The starting design is a nanobody of 117 residues, modelled against a PqqD family protein from Altererythrobacter. Residues are numbered sequentially along each chain, with no antibody numbering scheme.

Target sequence: MNAIIKQQADLIETQVDDELVIVSLVNGEFYSLKDTGLAIWQAIDGTRDEASLISTLASKCGAPEVEIAEDVQTFLSDLELNGFIKSR

Starting design: QVQLVESGGGLVQSGDSLRLSCTASGREVSFKSMGWYRQAPGKRRELVADITSGGSTNYADSVKGRFTISRDNTKDTVYLQMNSLKPEDTAVYYCNAVSASGILEYWGKGTQVTVSS

Backbone model:
Amino acid sequence: MNAIIKQQADLIETQVDDELVIVSLVNGEFYSLKDTGLAIWQAIDGTRDEASLISTLASKCGAPEVEIAEDVQTFLSDLELNGFIKSR
Amino acid sequence: QVQLVESGGGLVQSGDSLRLSCTASGREVSFKSMGWYRQAPGKRRELVADITSGGSTNYADSVKGRFTISRDNTKDTVYLQMNSLKPEDTAVYYCNAVSASGILEYWGKGTQVTVSS
Repeated sequence: MNAIIKQQADLIETQVDDELVIVSLVNGEFYSLKDTGLAIWQAIDGTRDEASLISTLASKCGAPEVEIAEDVQTFLSDLELNGFIKSR
Repeated sequence: QVQLVESGGGLVQSGDSLRLSCTASGREVSFKSMGWYRQAPGKRRELVADITSGGSTNYADSVKGRFTISRDNTKDTVYLQMNSLKPEDTAVYYCNAVSASGILEYWGKGTQVTVSS
């Protein structure tokens, strides 16, 4: 089981109102997260694999894991596509 | 990684037209939508227009009838045709795309549009 790691050395993060703005130092592009995406991003602490991340988020939201798993998995795929995370 | 590159901004006179373009490049992704936002100095970023993967368009009231958003056949490029430009349209225009999940948003670096009277 592999912990999910943010590629923080390649990113600059800045909170603007209710959004987190991310700038990639690799390609200079801008991205943003809010609401659910921000909550998932904040729960990535370098110690959780996908299953653990889903379990933690479900507990915090008071929701069954089955209700959030697909959204979390799809979002993690978006993050990996853009080089923001990897599995250790 | 996905990159959005805008072009077509510039300095024009009131009543003129400009056409902005934005091209997405990088690994192939299916966007839920692509569109344009603008931000004038001291103001919040505001939606100008967007177009969904299904072709549905949405416009801010201030630009209806003057601006038209469209996509090319490959759906990796979006255009904003801006007619009858007014000084109030002066802003930095940002290309935006929303990921298939609807959660991650991608932003271009912006292109300046300046409309003088």

Every structure here is computed, and every verdict on binding is a prediction drawn from the modelled interface, with nothing measured.

The binder's CDR3 loop lies across a strand and a helix of the target. Along the strand, binder E105 and the framework residue W107 pair their backbones with target S32 and F30. On the helix, binder S99 and S101 hydrogen-bond to target D78, while binder I103 rests against target F75. Binder L104 and Y106 each bridge strand and helix. Further out, binder R27 touches target L81, and the framework's R44 and R45 form salt bridges with target D17 and E19.

Each candidate adds one binder mutation to the working design, meaning the best design so far, and is compared with it.

## Candidate 1: V29I

Binder V29, in CDR1, has no consistent contact with the target. Does lengthening it to isoleucine compromise predicted binding?

Yes, it does, and the model cannot place the variant on the target with confidence. The contacts offer no explanation, though the extra carbon might disturb how CDR1 sits. The starting design remains the working design.

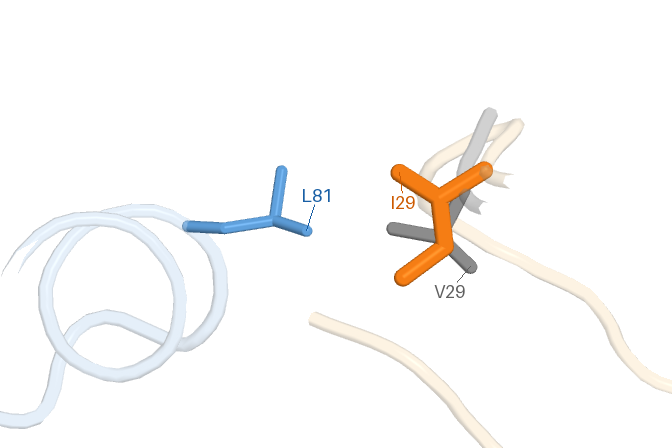
V29I laid onto the earlier design's pose near target L81, with the old side chain gray, the new one orange and target residues blue. In every panel, a dashed line is a polar contact in that particular model; some don't hold up in repeat predictions, and the text doesn't count them.

## Candidate 2: Y106V

Binder Y106, in CDR3, lies against target Y31 and N82 and hydrogen-bonds to N82. Is it true that the Y106V variant is predicted to bind less tightly than the working design?

It is true, and the mutation is dropped. No reliable pose emerges. Valine has neither a ring to lay against target Y31 nor a polar tip, and is probably too short to fill this space.

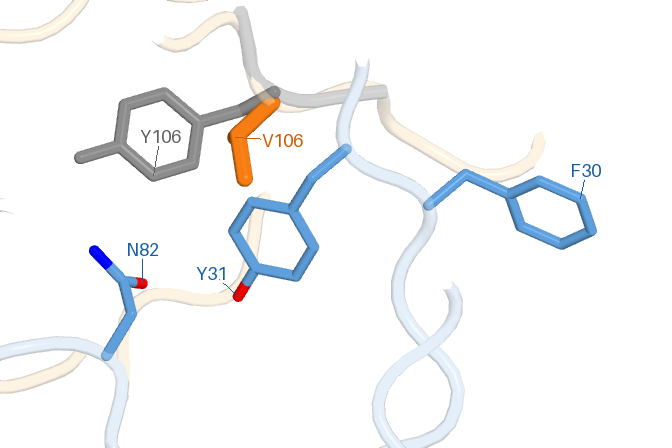
Y106V with target F30, Y31 and N82.

## Candidate 3: I103V

Binder I103, in CDR3, rests against target F75. Does trimming it to valine raise, lower or preserve predicted binding?

It raises it, and I103V joins the working design. Valine keeps the contact with target F75 and adds target G37. Binder S101 now also reaches F75, and binder Q1 hydrogen-bonds to target N27. A glycine leaves the target's backbone exposed, so a shorter hydrophobic side chain may let the loop settle closer there.

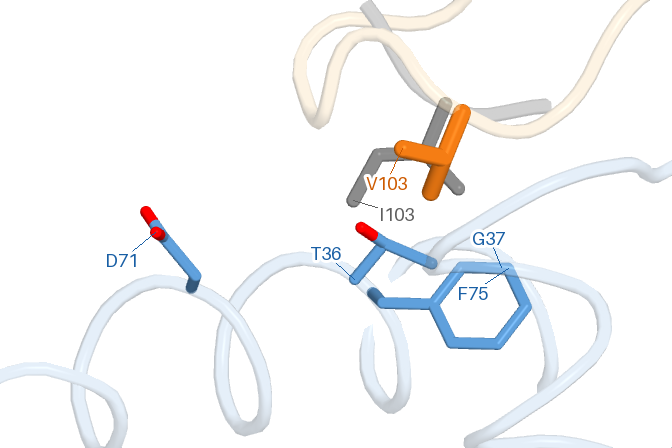
I103V with target T36, G37, D71 and F75.

## Candidate 4: Y106L

Binder Y106 still touches target Y31 and hydrogen-bonds to target N82. Would you expect leucine here to be beneficial, detrimental or neutral?

Detrimental, the model predicts, so tyrosine stays. Leucine touches target Y31, as binder L104 now does, but it loses N82. Binder V2 also loses its backbone hydrogen bonds to both of those target residues. Hydrophobic bulk alone seems a poor substitute for a flat ring with a polar edge.

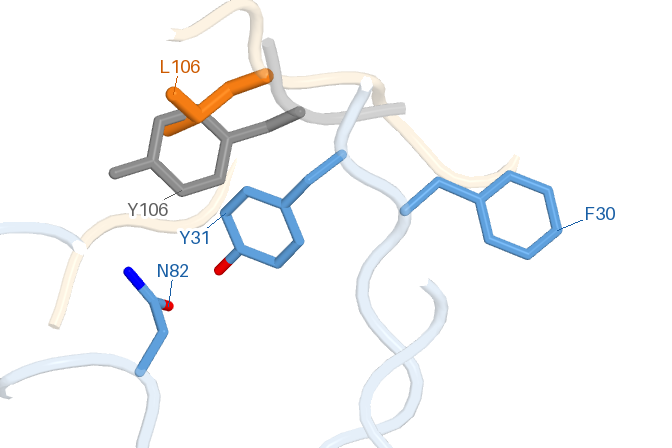
Y106L with target F30, Y31 and N82.

## Candidate 5: S101F

Binder S101, in CDR3, sits against target T74 and F75 and hydrogen-bonds to target D78 through both backbone and side chain. Would the S101F variant outcompete the working design for the target?

No, it is predicted to lose by a wide margin and is set aside. The model finds no convincing placement for it. Phenylalanine removes the hydroxyl that bonds to D78 and puts a large ring where there is probably little room.

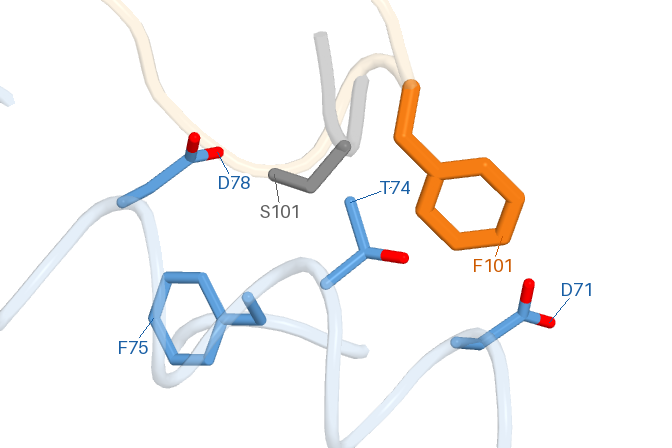
S101F laid onto the earlier design's pose, with target D71, T74, F75 and D78.

## Candidate 6: A100Y

Binder A100, in CDR3, only grazes target T74 and D78. Does replacing it with tyrosine compromise predicted binding?

Yes, severely, so alanine stays. The variant's pose is uncertain. The ring may crowd the target's helix or reshape the loop between the two serines that hold D78. A light contact does not necessarily mean there is space to fill.

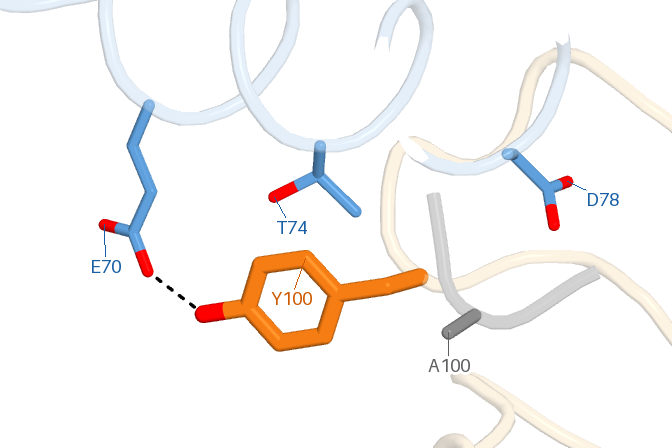
A100Y with target E70, T74 and D78.

## Candidate 7: E105Y

Binder E105, in CDR3, meets the target only through a backbone hydrogen bond with S32. Is it true that the E105Y variant is predicted to bind less tightly than the working design?

It is false: the predicted binding is tighter, and E105Y is carried forward alongside I103V. Tyrosine keeps the backbone pairing and lays its side chain against target S32 and K34. Binder S99 gains close contact with target D78, while binder V2 loses a backbone hydrogen bond to target Y31. The ring probably helps by covering surface that glutamate left unused, and removing a negative charge may also suit this acidic target.

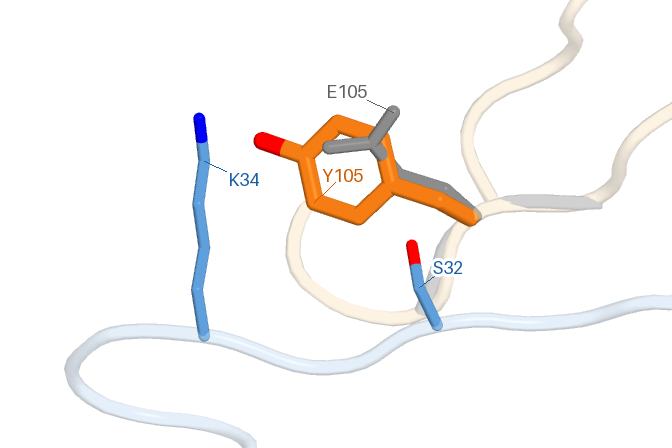
E105Y with target S32 and K34.

## Candidate 8: Y106R

Binder Y106 continues to span target Y31 and N82, hydrogen-bonding to the latter. Does arginine here raise, lower or preserve predicted binding?

It lowers it sharply, and the mutation is dropped. Yet arginine touches target E29 and Y31 and hydrogen-bonds to Y31 and N82. Binder L104 also gains contact with Y31, while binder Q3 loses a hydrogen bond to E29. These contacts do not explain so large a fall. Perhaps a long, flexible, charged side chain is costly to confine where a rigid ring fits.

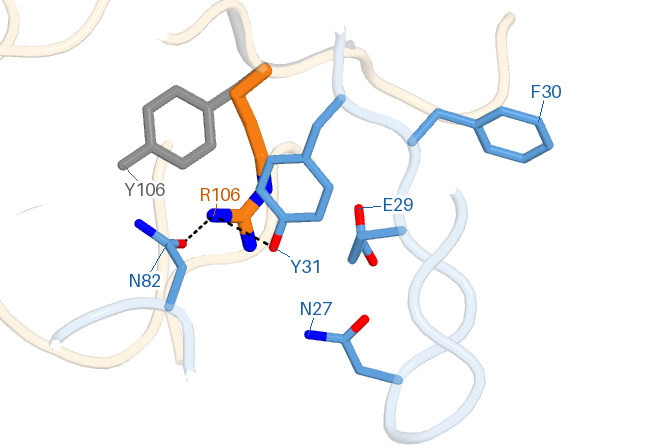
Y106R with target N27, E29, F30, Y31 and N82.

## Candidate 9: Y106L

Leucine again replaces binder Y106, which touches target Y31 and bonds to target N82, but this time its neighbour is Y105. In this setting, would you call Y106L beneficial, detrimental or neutral?

Detrimental again in the prediction, and the working design is unchanged. As before, leucine and binder L104 touch target Y31, and the link from position 106 to N82 disappears. Binder V2 loses nothing this time, which suggests that the cost lies at position 106 itself.

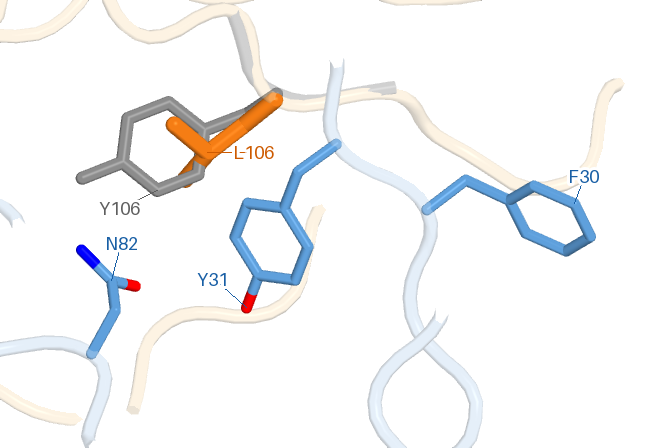
Y106L with target F30, Y31 and N82.

## Candidate 10: R27Q

Binder R27, in CDR1, leans on target L81. Would the R27Q variant outcompete the working design?

Plausibly not, since the two look evenly matched in the model, and arginine stays. Glutamine keeps the L81 contact, while binder Q1 loses touch with target N27. Both side chains have a hydrocarbon stem that can rest on a leucine, so the positive charge seems to matter little.

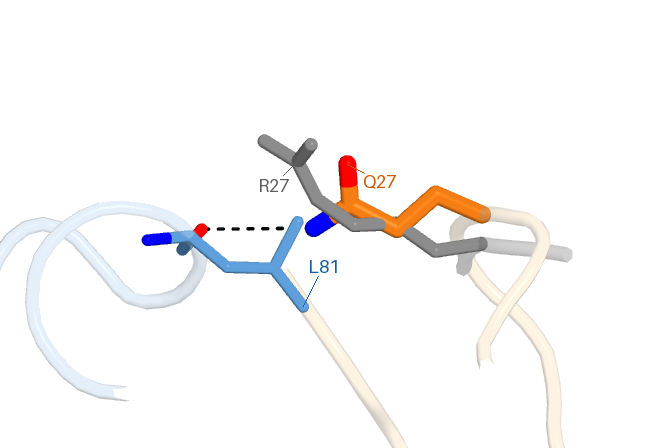
R27Q with target L81.

## Candidate 11: S99N

Binder S99, in CDR3, touches target D78 and hydrogen-bonds to it. Does asparagine here compromise predicted binding?

Yes, greatly, and it is not kept. Asparagine preserves both interactions with D78, but its neighbours suffer. Binder S101 loses its contact with target F75 and its backbone hydrogen bond to D78, and binder V29 loses a contact it has by now made with target L81. The amide may hold D78 in a way that nudges the loop off the helix, with no new contact to compensate.

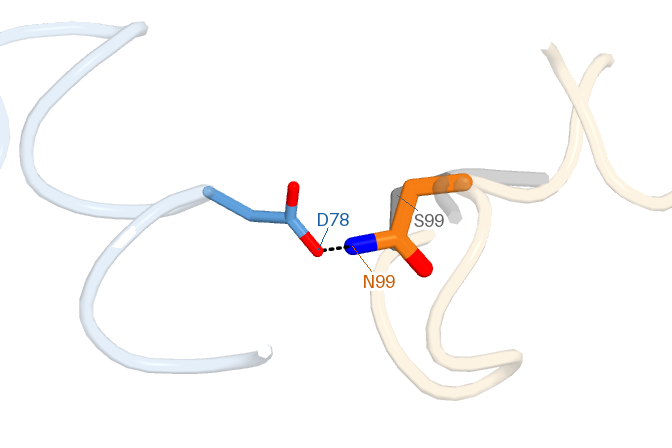
S99N with target D78.

## Candidate 12: S99Y

Here the same binder S99, with its hydrogen bond to target D78, becomes tyrosine. Is it true that this variant is predicted to bind less tightly than the working design?

It is false: the model favors tighter binding, and S99Y joins I103V and E105Y. Tyrosine gives up the hydrogen bond to D78 but lies along target D78, L81 and N82 and bonds to N82. Binder Y106 trades its own N82 bond for contact and a hydrogen bond with target E29, which binder Q3 stops touching. Unlike asparagine, the ring spans a full turn of the helix, and that broader coverage is the likely benefit.

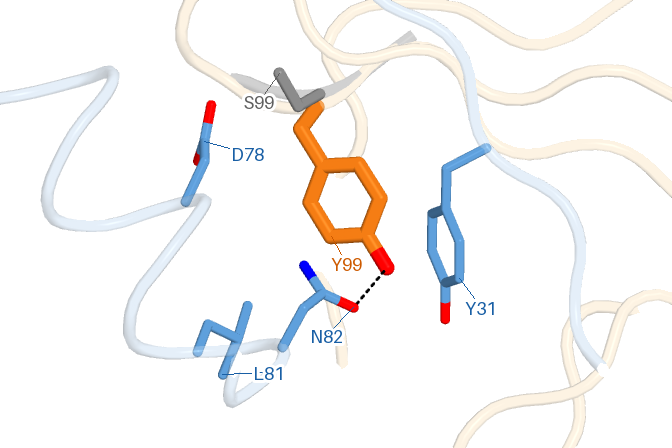
S99Y with target Y31, D78, L81 and N82.

## Candidate 13: K32I

Binder K32, in CDR1, makes no lasting contact with the target. Does isoleucine here raise, lower or preserve predicted binding?

It lowers it greatly, so lysine stays. The model cannot settle on a trustworthy pose, and no direct contact accounts for this. Lysine may support the shape of the binding loops, or its charge may help from a distance against an acidic target.

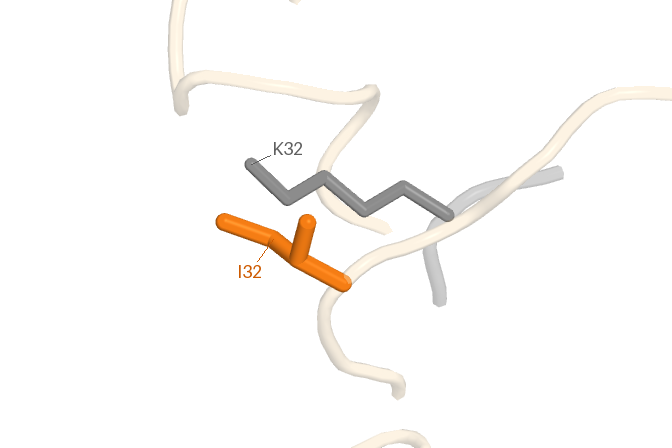
K32I, with no target residue close enough to be drawn.

## Candidate 14: Y106H

Binder Y106 now lies against target E29 and Y31 and hydrogen-bonds to E29. Would you expect histidine here to be beneficial, detrimental or neutral?

Beneficial, the model predicts, and Y106H enters the working design. Histidine keeps all of these interactions. Binder Q3 regains contact with target E29, and the backbone of binder L4 bonds to it. In exchange, binder Y105 loses target K34, and binder K109 loses a hydrogen bond to the backbone of target G28.

Unlike valine, leucine and arginine, histidine remains an aromatic ring with a polar edge, and its smaller size may let the framework approach E29. It is tested only with binder Y99 already holding target N82, so the gain may depend on that partner.

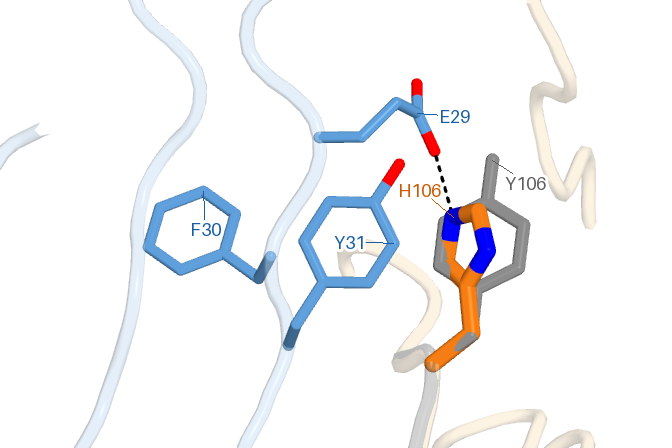
Y106H with target E29, F30 and Y31.

## Candidate 15: S101D

Binder S101 still touches target T74 and F75 and bonds to target D78 through backbone and side chain. Would the S101D variant outcompete the working design?

No, it is predicted to fall far behind and is discarded. Its placement on the target is unreliable. Aspartate replaces a hydrogen-bond donor with a negative charge beside D78, so repulsion is a likely contributor.

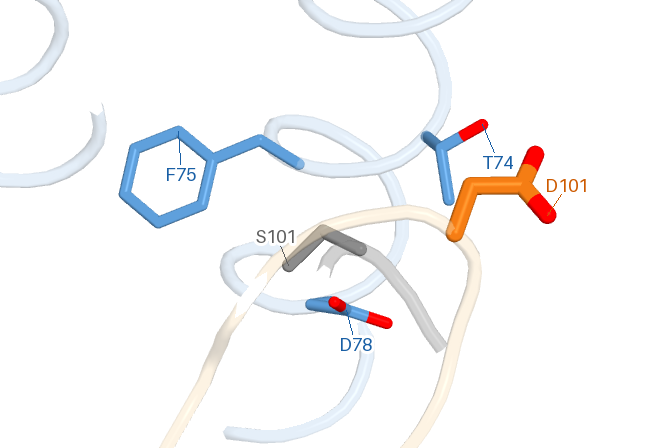
S101D laid onto the earlier design's pose, with target T74, F75 and D78.

## Candidate 16: S101A

Alanine removes only the hydroxyl from binder S101, the serine that nestles against target T74 and F75 and bonds to target D78. Does this compromise predicted binding?

Yes, heavily, and serine stays. Again there is no dependable pose. Alanine adds neither bulk nor charge, so the simplest reading of all three substitutions here is that the design relies on the hydroxyl's bond to D78.

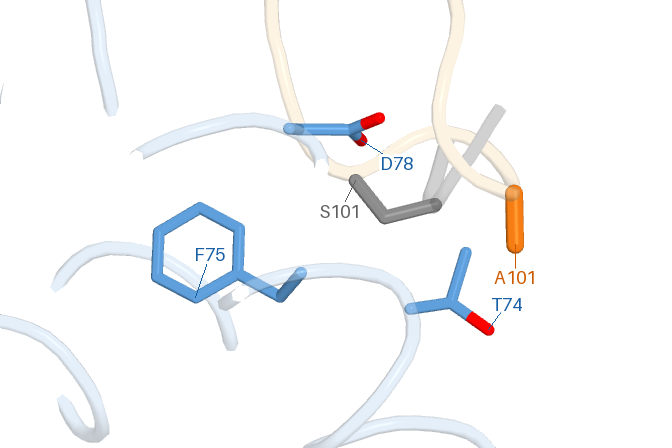
S101A laid onto the earlier design's pose, with target T74, F75 and D78.

## What the predictions favor

The best design overall carries S99Y, I103V, E105Y and Y106H, all in CDR3. It is predicted to bind far better than the starting design, and its interface is modelled with confidence.

Final design: QVQLVESGGGLVQSGDSLRLSCTASGREVSFKSMGWYRQAPGKRRELVADITSGGSTNYADSVKGRFTISRDNTKDTVYLQMNSLKPEDTAVYYCNAVYASGVLYHWGKGTQVTVSS

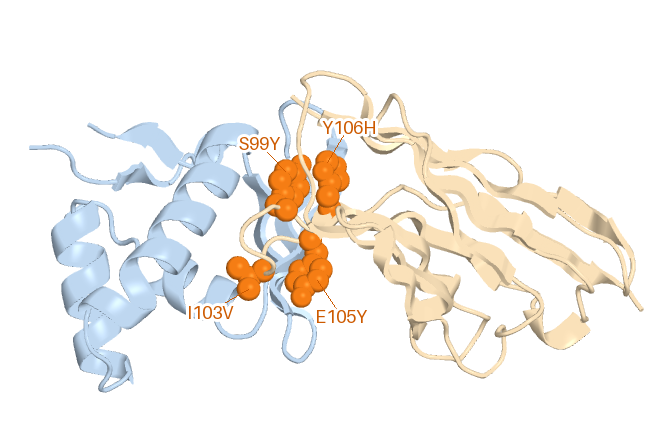
The whole final complex, with the target pale blue, the binder pale orange and the side chains that differ from the start as orange spheres.

On the target's helical surface, the predictions favor serine at binder position 101 to hold target D78, and tyrosine at 99 to cover target D78, L81 and N82. A compact hydrophobic valine at 103 suits target G37 and F75. Binder L104, never varied, bridges helix and strand by touching target Y31, L33, D78 and F84.

Along the strand, the modelled interface keeps the backbone pairing of binder 105 and 107 with target S32 and F30. The predictions favor tyrosine at 105 and a polar aromatic ring at 106, with histidine preferred once Y99 is present. Target E29 then gathers hydrogen bonds from binder H106 and L4 and a salt bridge from binder K109.

In the binder, the predictions argue against replacing S101, placing a large ring at 100 or asparagine at 99, and using valine, leucine or arginine at 106. In CDR1, position 27 tolerates glutamine, but isoleucine is disfavored at both 29 and 32, even though neither original residue has a consistent target contact when tested.